A phenylalanine in a loop of the regulatory protein RecX from Thermotogota lies at the center of the site considered here, with other aromatic residues and several lysines around it. The binder is a 72-residue minibinder. All structures and outcomes are computed, and none comes from an assay.

Target sequence: MVYRYRKKIDPDSESDAFKYASKLFKYRMRSEAEMKKRLLERGFSEECVQRVMEKLKEKGFVDDEKFSYLFAYDELTLRNHGPRIIKSKLKALGVNEEIIEKSLKKVLEEVDLEDVIKKLLKKASENPREYLFRRGFDPGILNEIDYGGE

Starting binder: MKEIVEKLIFFIQRRAKGKGKDFEKEEEEITEELKKKDSEDAKKLLKILKEVAKNPEKSEEFMVNVFKIFFL

The predicted pose of the binder on its target:
Amino acid sequence: MVYRYRKKIDPDSESDAFKYASKLFKYRMRSEAEMKKRLLERGFSEECVQRVMEKLKEKGFVDDEKFSYLFAYDELTLRNHGPRIIKSKLKALGVNEEIIEKSLKKVLEEVDLEDVIKKLLKKASENPREYLFRRGFDPGILNEIDYGGE
Amino acid sequence: MKEIVEKLIFFIQRRAKGKGKDFEKEEEEITEELKKKDSEDAKKLLKILKEVAKNPEKSEEFMVNVFKIFFL
């Protein structure tokens, strides 16, 4: 009788680590911290992971500035999460504060925030200030939107 | 090369999810950048890029092939 063992890996095989990493990129970019975590959890040694991560960064496969921007853009435009929630999620993904702030500034310059808020408020069935706060926005933005039509 | 690789990875990911617009324009931009590099790596990447348009759902296969150019 043949049992299927959990496949053991060579903890020091860079080739195996790159192959595993390539599968993690099929649908989205990942933060440096997430990639390190996934490689370590798969069983690769710290030394192997360090070498692999350096090469991934050198070639552009890992780039926290690009990741942070793309993540924030999607959170704002697709999930309608405001800056407070986006910052919290990016911190949890291990992105440093300077990169988070730069990314949010860039996204907020590019996205019509007023349009996002107005569309979001059409879904609100109660207090719009409380609803916006729960979505991660500063409720004070309503003062700018509510009075822009005057 | 680094910036082109970033653009290509992101393009493959978005095409696989059907997320985005102007894919044809973006594909042309990446194609022209790769042609300017005129290296063996760039030629291999161009072949992958052409396959992305035909079968965009095969993003895992494309990522493995991109990794083979640089790391394997």
């Amino acid at each position: 009788m043949v049992y299927r063992y959990r496949k053991k890996i060579d903890p020091d095989s860079e080739s195996d680590a790159f192959k595993y990493a390539s599968k993690l990129f099929k649908y989205r970019m990942r933060s440096e911290a997430e990639m390190k975590k996934r490689l370590l959890e798969r069983g690769f040694s710290e030394e192997c992971v360090q070498r692999v991560m350096e090469k991934l960064k050198e070639k552009g496969f890992v780039d926290d500035e690009k990741f942070s921007y793309l993540f924030a853009y999607d959170e704002l435009t697709l999930r309608n999460h405001g800056p407070r929630i986006i910052k919290s999620k990016l911190k949890a993904l291990g992105v440093n504060e300077e990169i988070i702030e730069k990314s949010l500034k860039k996204v907020l310059e590019e996205v019509d925030l007023e349009d996002v808020i107005k569309k979001l408020l059409k879904k609100a069935s109660e207090n719009p200030r409380e609803y916006l706060f729960r979505r991660g926005f500063d409720p004070g933005i309503l003062n700018e939107i509510d009075y822009g039509g005057e | 090369m680094k910036e082109i690789v970033e653009k290509l990875i992101f393009f493959i990911q978005r095409r696989a999810k059907g997320k985005g617009k102007d894919f044809e324009k973006e594909e042309e931009e990446i194609t022209e950048e790769l042609k300017k590099k005129d290296s063996e790596d760039a030629k291999k990447l161009l072949k992958i890029l052409k396959e992305v348009a035909k079968n965009p759902e095969k993003s895992e296969e494309f990522m493995v092939n991109v990794f083979k150019i640089f790391f394997l």

That central residue is target F61. The binder approaches it with I9 and V5 of its N-terminal helix and V66, F67, F70 and F71 of its C-terminal helix. Every edit is made in the binder, and each candidate is compared with the reference, the best design so far, which is initially the starting binder.

As a result of F71N, predicted affinity toward the target is lost. Binder F71 lies against target F18, L56 and F61 and alongside K55 and K59, whereas the small, polar asparagine makes no lasting contact. Binder L72 now reaches target F61, but apparently does not make up for the missing ring.

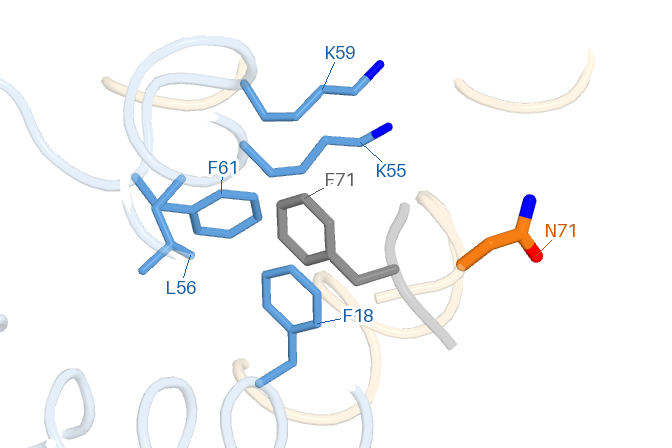
F71N beside target F18, K55, L56, K59 and F61, with the old side chain in gray, the new one in orange and target residues in blue. Dashes in these pictures mark polar contacts in a single prediction; only those that persist from model to model count as bonds in the text.

M63F is predicted to leave the binder holding the target about as tightly. The methionine, in the C-terminal helix, touches target F25, and the phenylalanine adds F61. Contacts shift elsewhere too, with binder V5 leaving target F61, so gains and losses may cancel. The reference is unchanged.

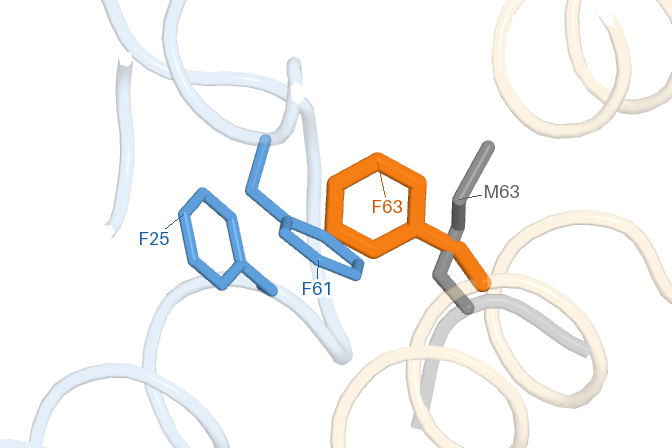
M63F with target F25 and F61, the old binder laid onto the new pose.

Candidate Q13N gives predicted affinity parity. From the N-terminal helix, the glutamine hydrogen-bonds to the backbone of target F25, R28 and M29. The shorter asparagine gives up these bonds and touches target L70 instead, which suggests that they contribute little net benefit. The edit is not kept.

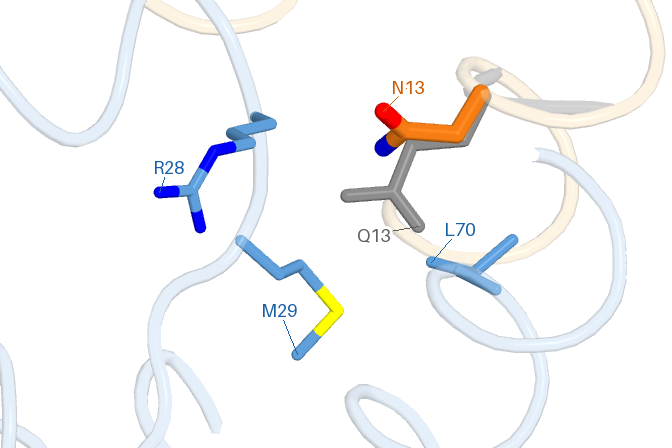
Q13N with target R28, M29 and L70, the old binder laid onto the new pose.

With F71D, computed affinity is neither gained nor lost, and the reference stays. Like asparagine, aspartate forfeits all the steady contacts of the ring. Binder L72 picks up target K55 and binder F10 picks up target M29, but the contacts do not clearly explain why this candidate fares better than F71N.

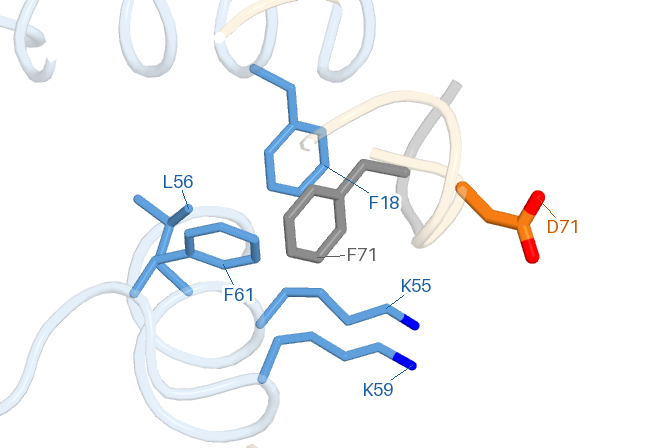
F71D with target F18, K55, L56, K59 and F61.

F71H is expected to leave the binder holding the target less tightly. Histidine retains a ring, but a smaller and more polar one that does not settle against target F18, L56 or F61. The neighboring binder F70 also loses target K59. Ring shape alone seems insufficient at this position.

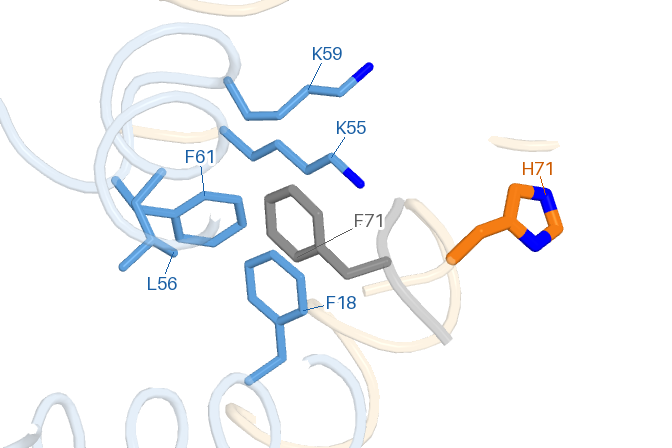
F71H with target F18, K55, L56, K59 and F61.

The candidate with Q13M and F67G shows a large predicted affinity loss, and its complex cannot be modelled reliably. Methionine lacks the amide with which Q13 bonds to the target backbone. Glycine removes a ring seated among target F18, A21, S22, F25, L56 and F61, and also tends to weaken helices. The missing ring is the likelier cause, although the edits are not separated.

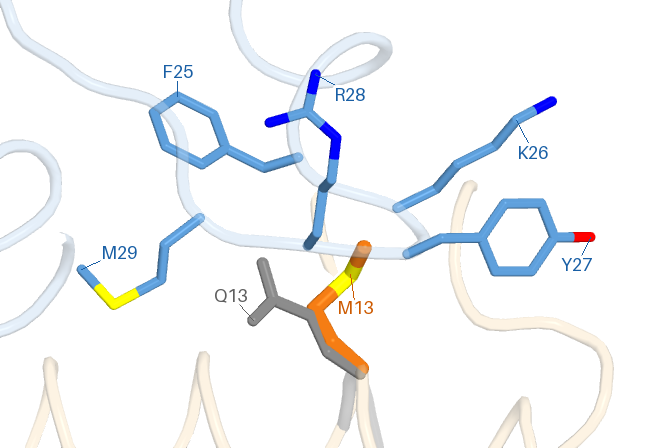
Q13M with target F25, K26, Y27, R28 and M29, the candidate laid onto the earlier design's pose.

As a result of K17E and F67L together, predicted affinity is lost. Binder E17 still touches target Y27 but lacks the lysine's hydrogen bond to its backbone. L67 keeps target F18, S22 and F61 while losing A21, F25 and L56. Leucine appears to underfill this pocket, though the charge reversal may contribute as well.

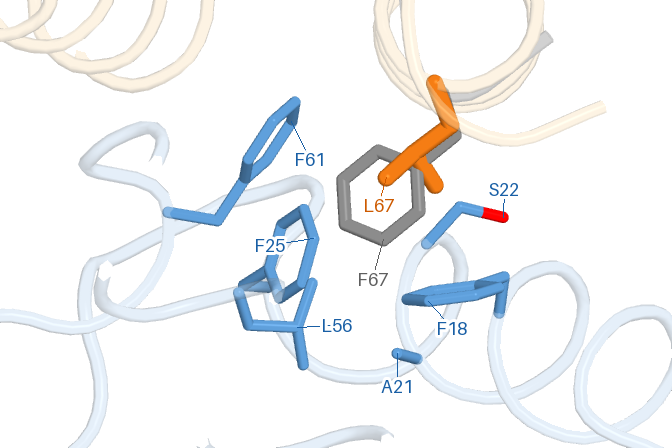
F67L with target F18, A21, S22, F25, L56 and F61.

F67Y is predicted to leave the binder holding the target far less tightly, and no dependable binding mode emerges. The only addition is a hydroxyl at the tip of the ring. A plausible inference is that the largely nonpolar pocket around target A21, F25 and L56 offers it neither room nor a hydrogen-bond partner.

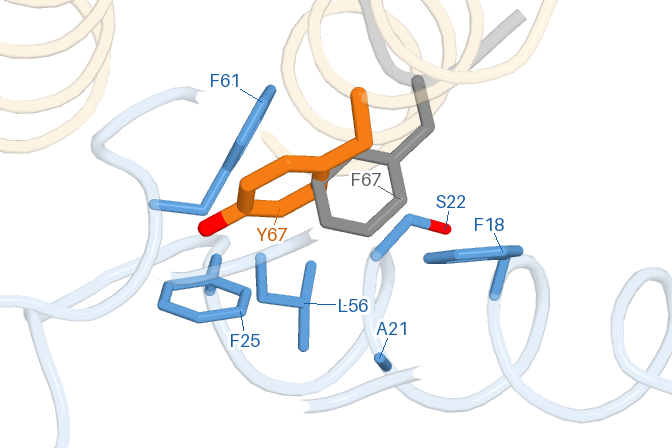
F67Y with target F18, A21, S22, F25, L56 and F61, the candidate laid onto the earlier design's pose.

Combining E60D and F71I brings a large predicted affinity loss, with the binder's placement left uncertain. In the reference, binder E60 forms a salt bridge with target K26, which the shorter aspartate may reach less easily. Isoleucine keeps position 71 hydrophobic but replaces a flat ring with a branched side chain. Either edit could be responsible.

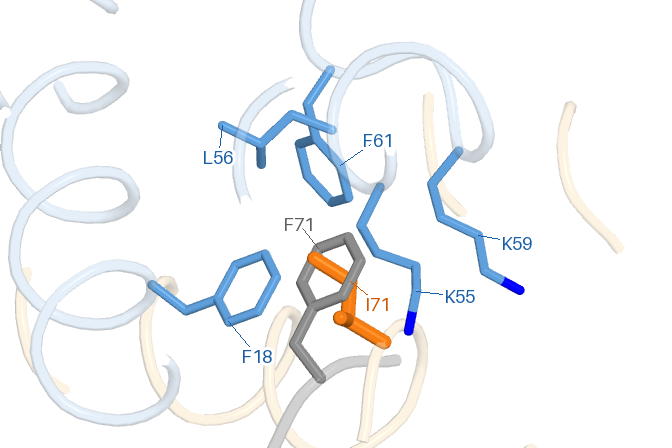
F71I with target F18, K55, L56, K59 and F61.

As a result of K2G, modelled affinity is neither gained nor lost. The lysine, near the binder's N-terminus, rests against target K59 and G60, while glycine only grazes these residues and E58. This peripheral contact appears dispensable, but its removal earns nothing and the reference stays.

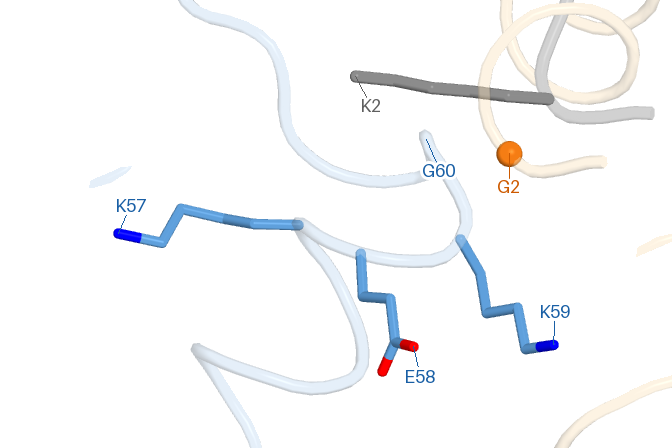
K2G with target K57, E58, K59 and G60.

F71A is predicted to leave the binder holding the target much less tightly, with no trustworthy model of the complex. A methyl group cannot span the surface from target F18 to K59 as the ring does. Lost coverage is a reasonable explanation but an incomplete one, since F71D also gives it up and is tolerated.

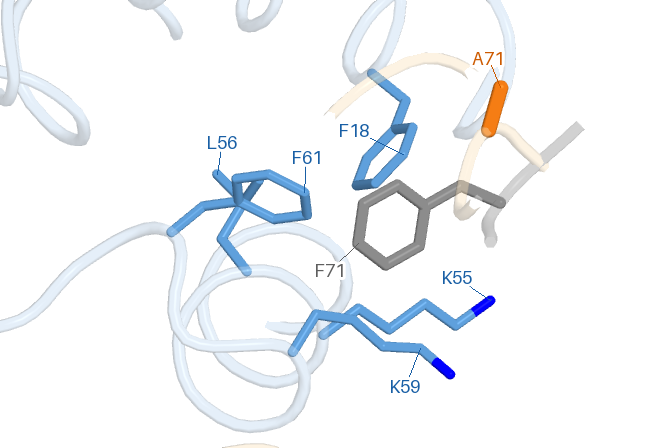
F71A with target F18, K55, L56, K59 and F61.

The candidate carrying I9L and F67Y shows a large predicted affinity loss and cannot be placed with confidence. In the reference, both edited residues touch target F61. F67Y alone already has this effect, so the result shows only that leucine at position 9 does not rescue it.

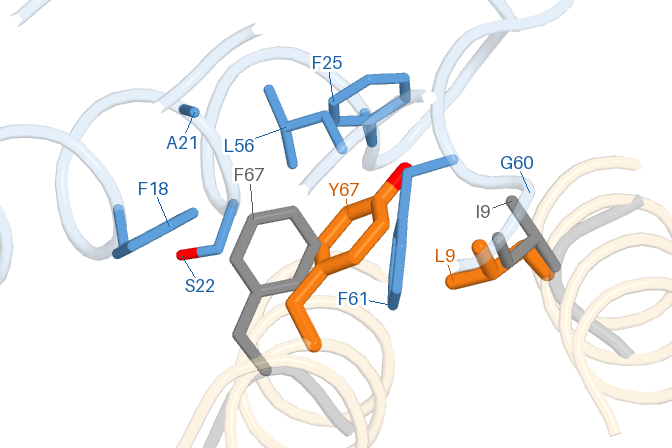
F67Y and I9L with target F18, A21, S22, F25, L56, G60 and F61, the candidate laid onto the earlier design's pose.

As a result of Q13F and E60K, predicted affinity is gained, and this candidate becomes the reference. Binder F13 trades the glutamine's backbone hydrogen bonds for nonpolar contact with target F25, R28 and M29. Binder K60 gives up the salt bridge to target K26 but lies along that residue and Y27. Binder F10, R14 and K19 also gain target K66, L70 and Y73, respectively. Broader packing may outweigh the lost polar bonds, though neither edit can be credited alone.

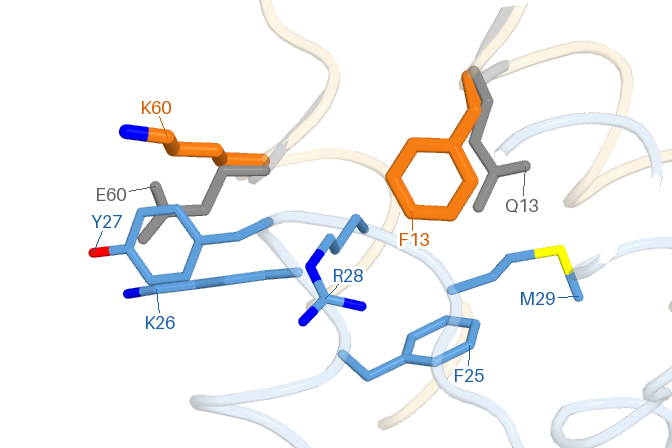
Q13F and E60K with target F25, K26, Y27, R28 and M29, the old binder laid onto the new pose.

On this new reference, F67L and F71M are expected to leave the binder holding the target less tightly. Binder L67 retains only target S22 and F61, and M71 only target F18, so neither reaches L56. Binder F13 also loses target F25. The two aliphatic side chains seem to cover this surface less completely than the rings.

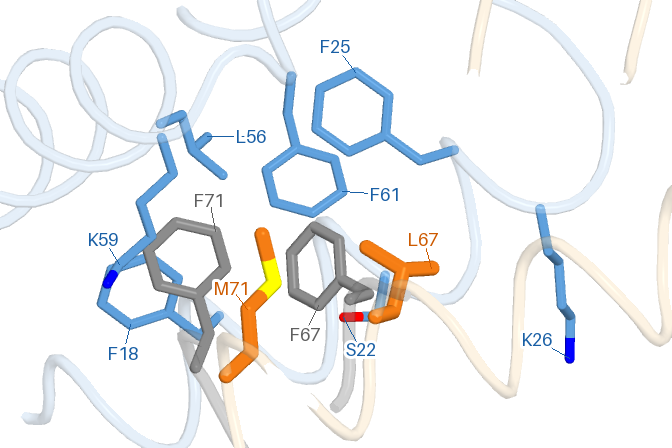
F67L and F71M with target F18, S22, F25, K26, L56, K59 and F61.

The candidate with E6R and F13Y shows a predicted affinity loss. In the reference, binder E6 forms a salt bridge with target K66 but sits near the like charge of D63. Arginine pairs with D63 instead and bonds to the backbone of target K57, giving up K66. Binder Y13 hydrogen-bonds to the backbone of target F25 but no longer lies against that residue, and binder I9 loses target M29. The new polar bonds may not repay the lost packing, but the two edits are not resolved.

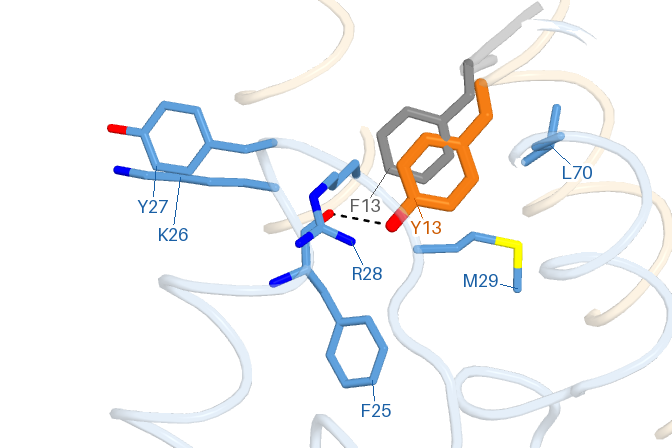
F13Y with target F25, K26, Y27, R28, M29 and L70.

As a result of I9A and F13S, predicted affinity drops sharply. In the reference, binder I9 touches target F25, M29 and F61, and F13 covers the adjoining surface one helical turn away. Alanine merely brushes F25, and serine holds no steady contact. Shrinking both probably leaves this nonpolar patch uncovered.

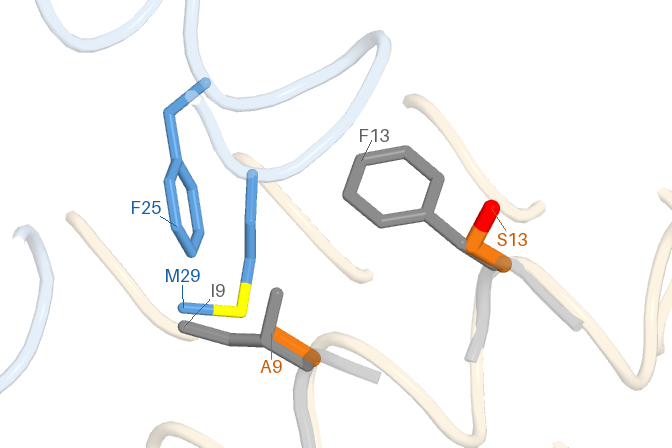
F13S and I9A with target F25 and M29, the old binder laid onto the new pose.

K2M and F13L are predicted to leave the binder holding the target less tightly. Binder residue 2 moves from target E58 to K66. L13 keeps target M29 and gains L70 but loses F25 and R28, while binder V5 and I9 lose target F61 and M29, respectively. The earlier tolerance of K2G points tentatively to the leucine as the cause.

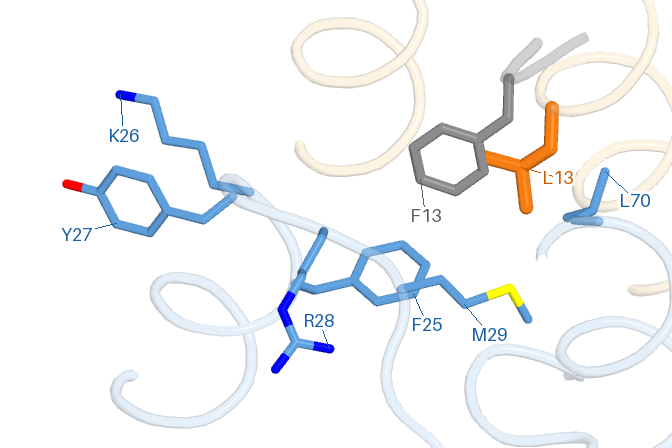
F13L with target F25, K26, Y27, R28, M29 and L70.

Candidate F70I gives a large predicted affinity loss. Isoleucine touches target K59 and F61 just as the phenylalanine does, so its own contacts do not explain the result. Nearby, however, binder F67 loses target F25 and binder L72 loses target F18. The ring may help to position the whole C-terminal helix.

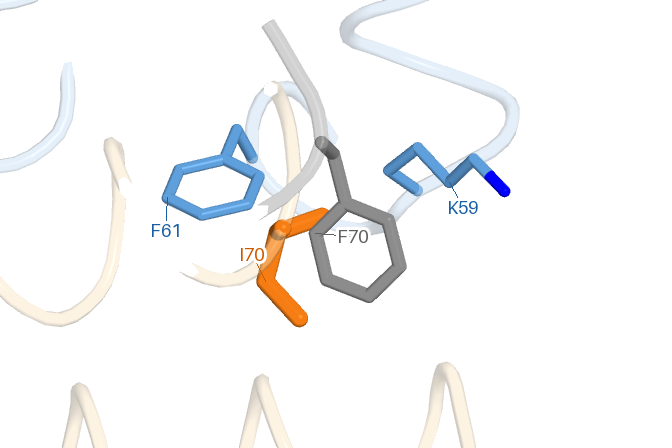
F70I with target K59 and F61.

As a result of E6N, predicted affinity is gained, and the edit is kept. The glutamate's salt bridge to target K66 comes with an unfavorable approach to D63. Asparagine hydrogen-bonds to both residues and to the backbone of target G60. A neutral amide, able to donate and accept hydrogen bonds, seems to suit this spot between opposite charges.

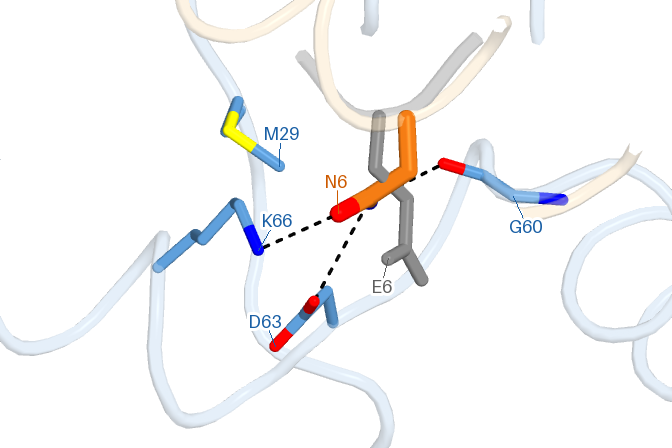
E6N with target M29, G60, D63 and K66.

The best design overall carries E6N, Q13F and E60K, and is predicted to bind far better than the starting binder, with a confidently modelled interface.

Final binder: MKEIVNKLIFFIFRRAKGKGKDFEKEEEEITEELKKKDSEDAKKLLKILKEVAKNPEKSKEFMVNVFKIFFL

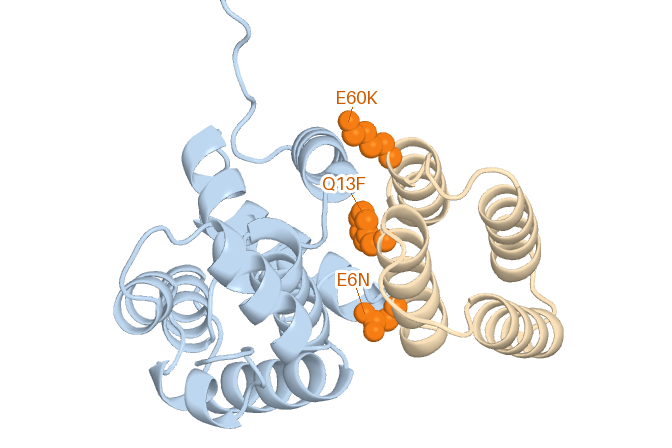
The final complex, with the target in pale blue, the binder in pale orange and side chains that differ from the start as orange spheres.

For this target, the predictions favor a cluster of phenylalanines at binder positions 67, 70 and 71, covering target F61 and its neighbors F18, F25, L56 and K59. They disfavor tyrosine at 67, isoleucine at 70, and small or polar residues at 71, where aspartate is an unexplained exception. Leucine at 67 appears only in paired edits, which also fare worse.

On the N-terminal helix, the predictions favor bulky nonpolar side chains, I9 and F13, over target F25 and M29, and disfavor shrinking both. The support for F13 is shared with binder K60, which lies along target K26 and Y27. At position 6, between target D63 and K66, they favor neutral asparagine over glutamate. Positions 2 and 63 each tolerate the single edit tried, and are expected to leave more freedom in design.